# Mutating a minibinder against a bacterial nuclease-domain protein

The target is a bacterial Phage-Barnase-EndoU-ColicinE5/D-RelE like nuclease 2 domain-containing protein.

Target sequence: MFSVNKVPIRLTEKQWGHIIKRHPELKGQKEKITETISEPDFIQEGDEGTFISIRHYSKTPLTEKYCIVVYREVNKQEGFVITAYFATKPVKWRRTLWKR

Starting binder: SDDESEDEAIRRFLRRMVRKARRKLRKSRKVSRRVRRRMRRYIDIAEEFDMLFVILIILNYLESDDDDLDEVEDAMERAERLAREERRERRAQ

Co-folded model of the target and the binder:
Amino acid sequence: MFSVNKVPIRLTEKQWGHIIKRHPELKGQKEKITETISEPDFIQEGDEGTFISIRHYSKTPLTEKYCIVVYREVNKQEGFVITAYFATKPVKWRRTLWKR
Amino acid sequence: SDDESEDEAIRRFLRRMVRKARRKLRKSRKVSRRVRRRMRRYIDIAEEFDMLFVILIILNYLESDDDDLDEVEDAMERAERLAREERRERRAQ
Repeated sequence: MFSVNKVPIRLTEKQWGHIIKRHPELKGQKEKITETISEPDFIQEGDEGTFISIRHYSKTPLTEKYCIVVYREVNKQEGFVITAYFATKPVKWRRTLWKR
Repeated sequence: SDDESEDEAIRRFLRRMVRKARRKLRKSRKVSRRVRRRMRRYIDIAEEFDMLFVILIILNYLESDDDDLDEVEDAMERAERLAREERRERRAQ
């Protein structure tokens, strides 16, 4: 999958397994992670140089939620997913870096 | 290998986020003494069991003006359940 900066973002099967173990509601919802990284509603500045891609979904297995994906761009050639989860609302205090 | 480097980077990120959460919780005037004690407990649990989402959700609450604890309470309840399952698995090994 590619970030809005055209950086390839990797989600390994190992990291995907860790994510769904902690967030079983994401099981079967891997495409939402891809969609949130590639076509977010907005991106917030994360801690330690990370990015937080955010996309609203009117319907999930948990009802209406935001998909939150924390990822790192190592360079212009690669990045990786750190974690993902559903949230009721995005935070308001983080700086917005990109908006649809 | 690249997999070891990625795992190391994610663990380093977790450790740094735990330190930040502990600092913000200690300095926060937003939470009662009881809530502070509970959040500190679950920050410790999240560090032990690599539960980054707990740290991020607690930080989001501590940094916001919103006094709604629902998402934090949901995260702490999930952390409690996951920690119990992990301890059970460790005893069975």

All structures and binding changes here are computational predictions, not measurements.

## Design 1: D7->S and L82->G

The predicted effect of these binder mutations, judged against the starting design, is neutral. In helix 1, S7 replaces a salt bridge to target K14 with a hydrogen bond. In helix 4, G82 loses contact with target R22, but binder M51 now meets that arginine and may compensate. The starting design remains the current lead.

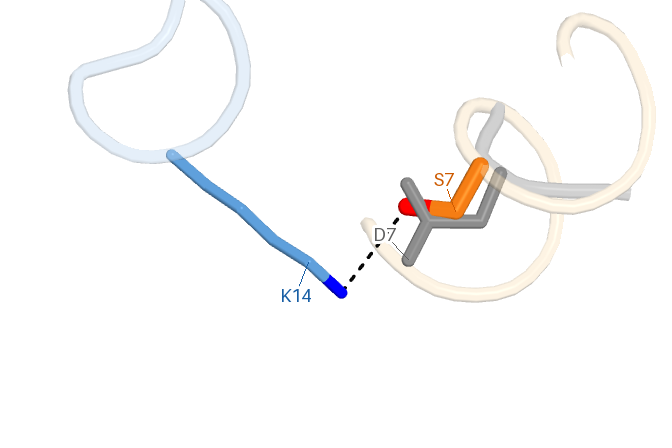
D7->S beside target K14, with the old side chain gray, the new one orange and target residues blue. Dashes in these pictures mark polar contacts in a single prediction; the text counts only contacts that most of the models share.

## Design 2: D68->Q

Per the model, D68->Q probably does not alter affinity. This loop aspartate only grazes target K89, and glutamine makes no lasting contact, so little seems to be at stake. The mutation is not kept.

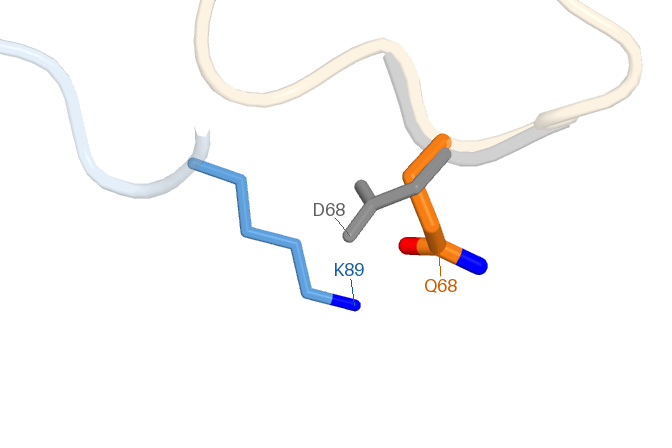
D68->Q near target K89.

## Design 3: I10->Y, D68->W and E86->L

With these mutations, binding is expected to weaken sharply. I10 in helix 1 nestles against target F80 and I82; the bulkier tyrosine keeps I82 but leaves F80 and hydrogen-bonds to target H18. L86 touches target K21 without the former salt bridge, W68 finds no stable partner, and binder D66 loses its salt bridge to target K89. The blame cannot be divided, and all are dropped.

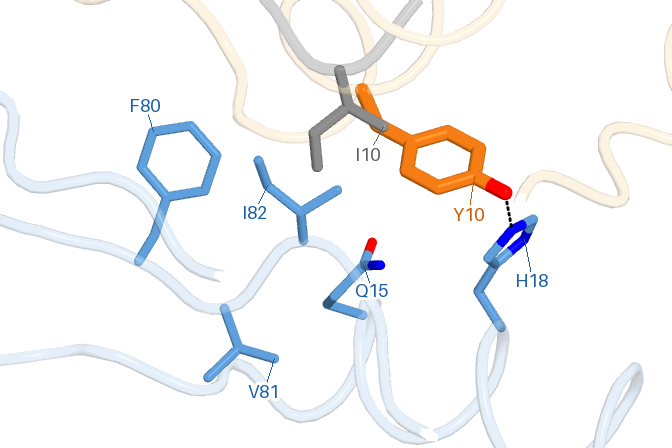
I10->Y among target Q15, H18, F80 and I82.

## Design 4: D3->E and R16->A

In this variant, predicted recognition of the target improves. Both positions lie in helix 1. Position 3 has no consistent contact before or after, while A16 still touches target E48 but gives up the salt bridge. Elsewhere, binder A9 meets target F80 and binder N60 hydrogen-bonds to target W93. Alanine and glutamate both suit helices, which may help, but neither mutation is tested alone. This becomes the current lead.

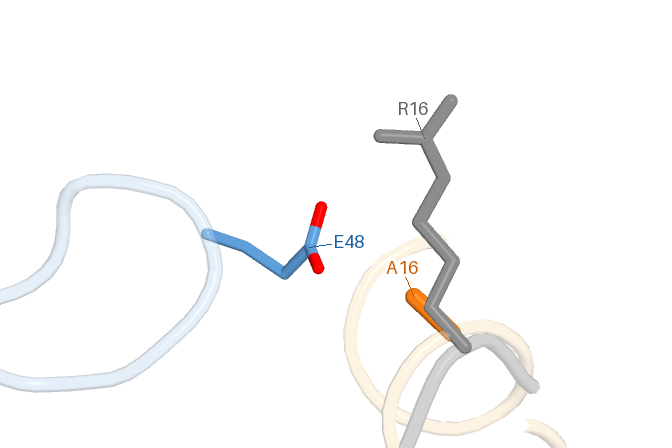
R16->A beside target E48.

## Design 5: D66->F

Judged against the current lead, the computed effect of D66->F is a large reduction in binding. The loop aspartate forms a salt bridge with target K89. Phenylalanine leans against K89 and target V91 instead, and binder N60 loses its bond to target W93. Nonpolar contact seems a poor substitute for the charge pair, so D66 stays.

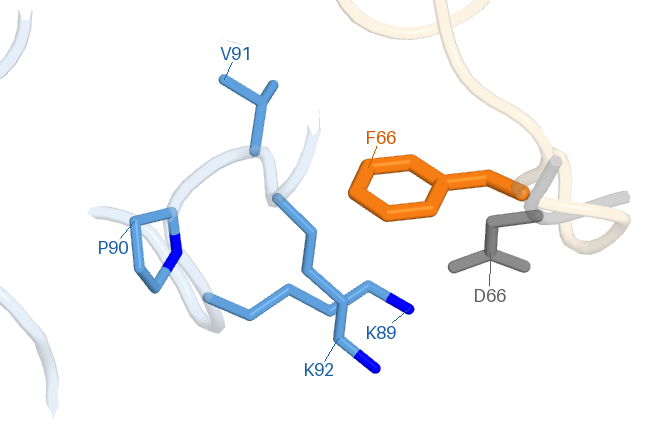
D66->F near target K89 and V91.

## Design 6: I10->V

Per the model, I10->V probably lowers affinity greatly. In the current lead, isoleucine spans target Q15, F80 and I82. Valine, one carbon smaller, reaches only I82, and the bond from binder N60 to target W93 also disappears. This largely hydrophobic patch apparently needs filling, and I10 stays.

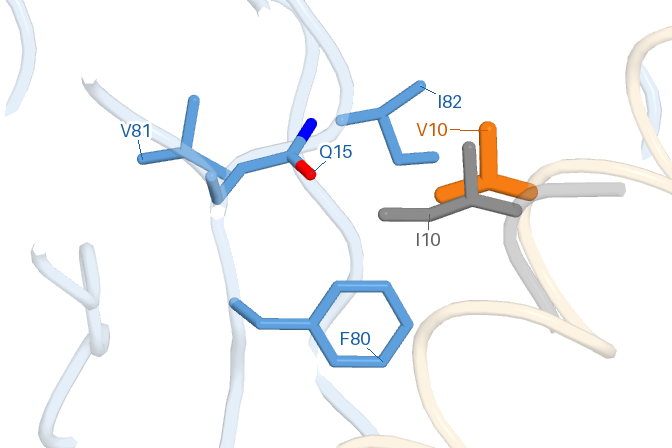
I10->V beside target Q15, F80 and I82.

## Design 7: N60->F, D66->Y and E71->R

If these mutations are introduced, binding is predicted to weaken severely. They remove the side chains that hydrogen-bond to target W93, pair with target K89 and bond to the backbone of target T88, respectively. The variant cannot be placed reliably on the target, so its new contacts are unknown. It is discarded.

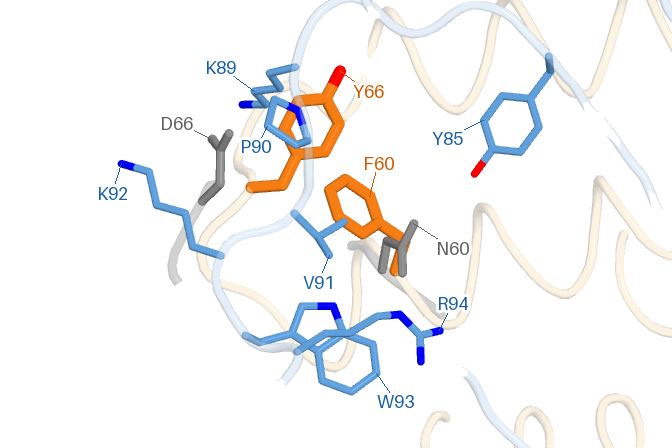
N60->F and D66->Y laid onto the earlier design's pose, near target K89, V91 and W93.

## Design 8: L56->D and E86->M

Modelled recognition is far poorer in this variant than in the current lead. L56 in helix 3 skims target V70, T83, Y85 and R94; aspartate hydrogen-bonds to Y85 and forms a salt bridge with R94. Those bonds may not repay the cost of burying a charge. Meanwhile, M86 rests against target K21 and R22 without the salt bridge to K21, binder F53 leaves R22, and binder K20 sits near the like-charged R94. Neither mutation is kept.

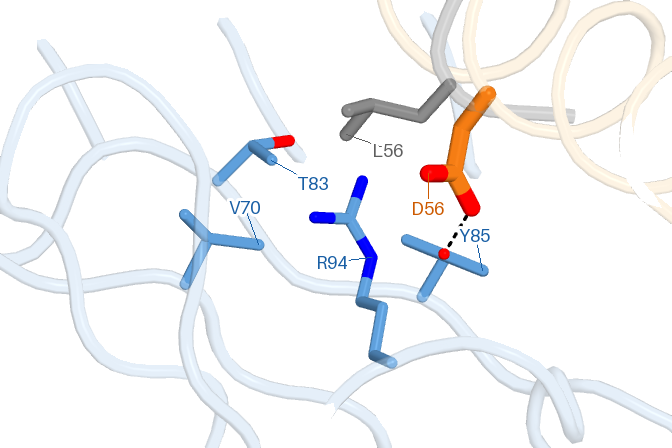
L56->D among target V70, T83, Y85 and R94.

## Design 9: I10->T and R78->E

The predicted effect of this pair is a large drop in binding. Smaller, polar threonine only brushes the target patch that I10 covers. In helix 4, R78 bonds to the backbone of target R22 and pairs with target E25; glutamate does neither. Either loss could matter, and both mutations are dropped.

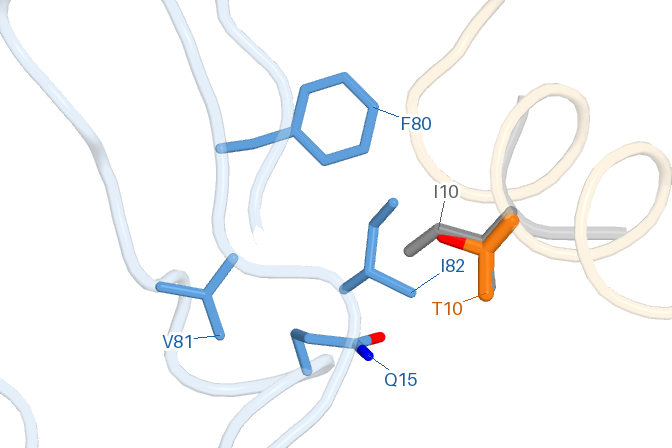
I10->T beside target Q15, F80 and I82.

## Design 10: A16->G

Per the model, A16->G probably lowers affinity. Contact with target E48 becomes marginal, and binder N60 and E71 lose their hydrogen bonds to target W93 and T88. Glycine may loosen helix 1 and shift the pose. A16 stays.

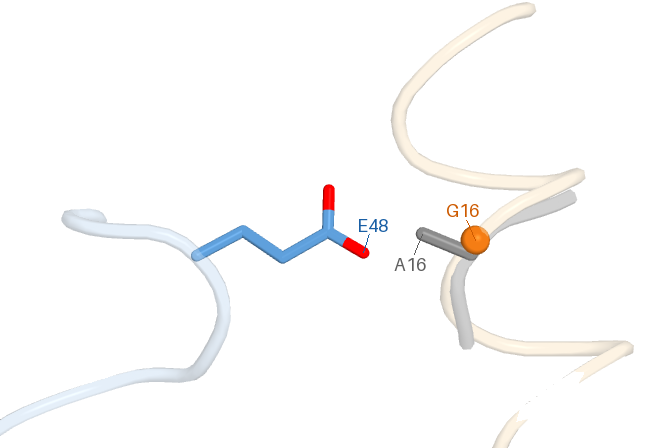
A16->G beside target E48.

## Design 11: E86->R

With E86->R, binding is expected to weaken. The salt bridge to target K21 gives way to a positive charge close to both K21 and target R22, so repulsion is a likely cause. The bond from binder N60 to target W93 is also lost. E86 stays.

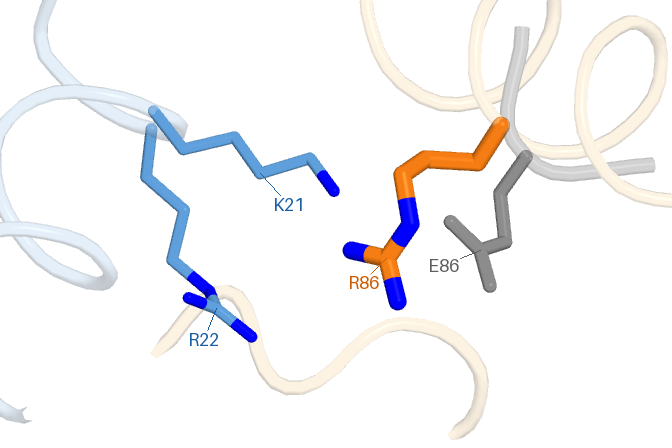
E86->R facing target K21 and R22.

## Design 12: E6->D

In the E6->D variant, computed recognition improves over the current lead. Both acids at this helix 1 position form a salt bridge with target R10 and touch target F80, so the contacts do not explain the gain. This becomes the current lead.

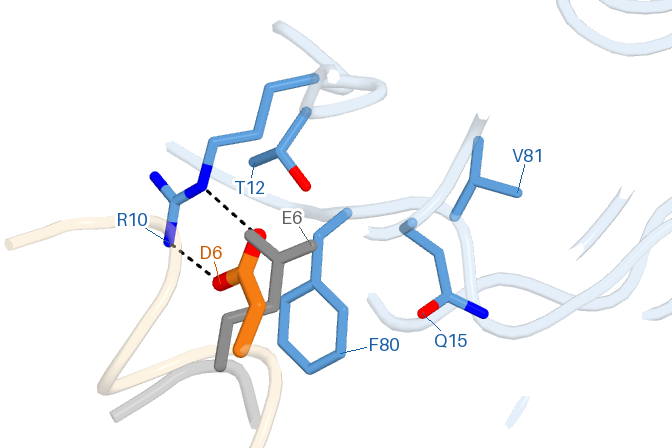
E6->D near target R10 and F80.

## Design 13: A16->K, D50->N and L56->I

The predicted effect of these mutations is an improvement. K16 lies against target E48, as alanine did. In a loop, N50 makes a backbone hydrogen bond with target R22, which D50 only grazes in the current lead. I56, like leucine, lightly meets target V70, T83 and Y85. Binder N60 gains hydrogen bonds with target W93 and R94. No single mutation can claim the credit, and all pass into the new current lead.

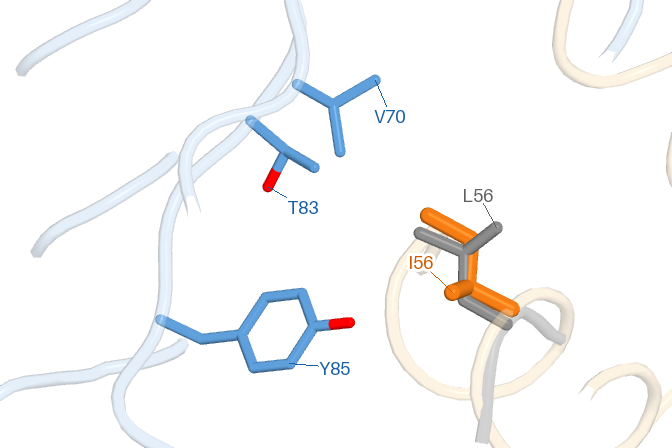
L56->I near target V70, T83 and Y85.

## Design 14: E71->W and L82->Q

Per the model, this pair probably leaves affinity about the same. Position 71 stays at the fringe, near target T88. Q82 keeps contact with target R22 and adds a hydrogen bond, but binder N60 loses its bonds to target W93 and R94, and binder D66 its salt bridge. Gains and losses may cancel. Neither mutation is kept.

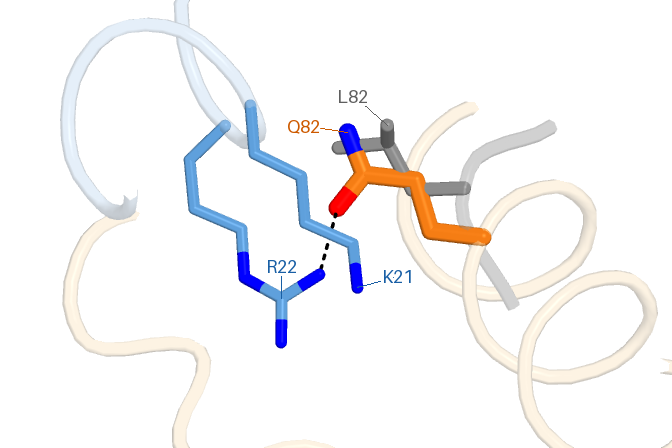
L82->Q near target K21 and R22.

## Design 15: M17->Q, F53->W and E71->T

If these mutations are introduced, binding is predicted to weaken greatly. Q17 keeps contact with target D47 and adds a hydrogen bond, W53 meets target R22 and H23 as phenylalanine does, and T71 slips out of contact. Binder N60 loses its bond to target R94. Tryptophan may be too bulky, but the contacts give no clear explanation. All are dropped.

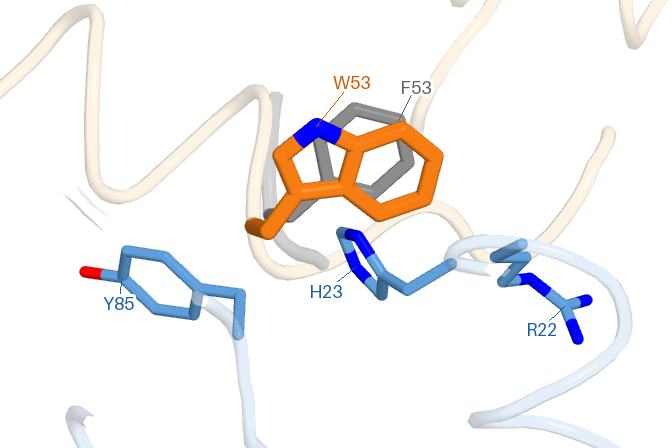
F53->W near target R22, H23 and Y85.

## Design 16: K20->R and L82->W

Modelled recognition is far poorer in this variant. R20 in helix 1 extends the salt bridge with target D47 to target E48, and W82 reaches target K21 as well as R22. More contact brings no benefit here, for reasons the contacts leave unclear. Neither mutation is kept.

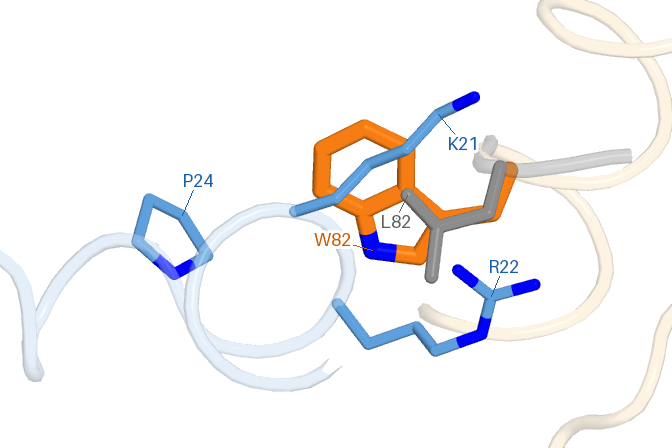
L82->W near target K21, R22 and P24.

## The final design

Design 13 is the best overall, with a confidently modelled interface and far better predicted binding than the start. It carries D3->E, E6->D, R16->K, D50->N and L56->I.

Final binder: SDEESDDEAIRRFLRKMVRKARRKLRKSRKVSRRVRRRMRRYIDIAEEFNMLFVIIIILNYLESDDDDLDEVEDAMERAERLAREERRERRAQ

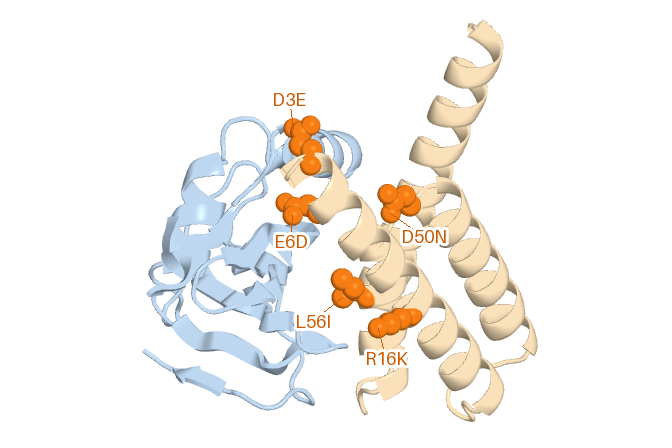
The final complex, with the target pale blue, the binder pale orange and side chains that differ from the start as orange spheres.

## What this target wants

The predictions favor isoleucine at binder position 10, against target F80 and I82, where even valine falls well short. Binder F13 and F53 supply aromatic contacts, although neither is tested alone.

Acids are favored opposite the target's positive residues: binder D6 at R10, D66 at K89 and E86 at K21. Binder K20 and R78 supply positive partners for target D47 and E25, and binder N60 offers hydrogen bonds to target W93 and R94. Position 16 accepts alanine or lysine, position 56 seems to suit a branched hydrophobe, and positions 7, 68 and 82 allow some variation.

The predictions argue against shrinking I10, glycine at 16, an aromatic at 66 and a positive charge at 86. Aspartate at 56 and tryptophan at 53 or 82 are also suspect, though seen only alongside other mutations.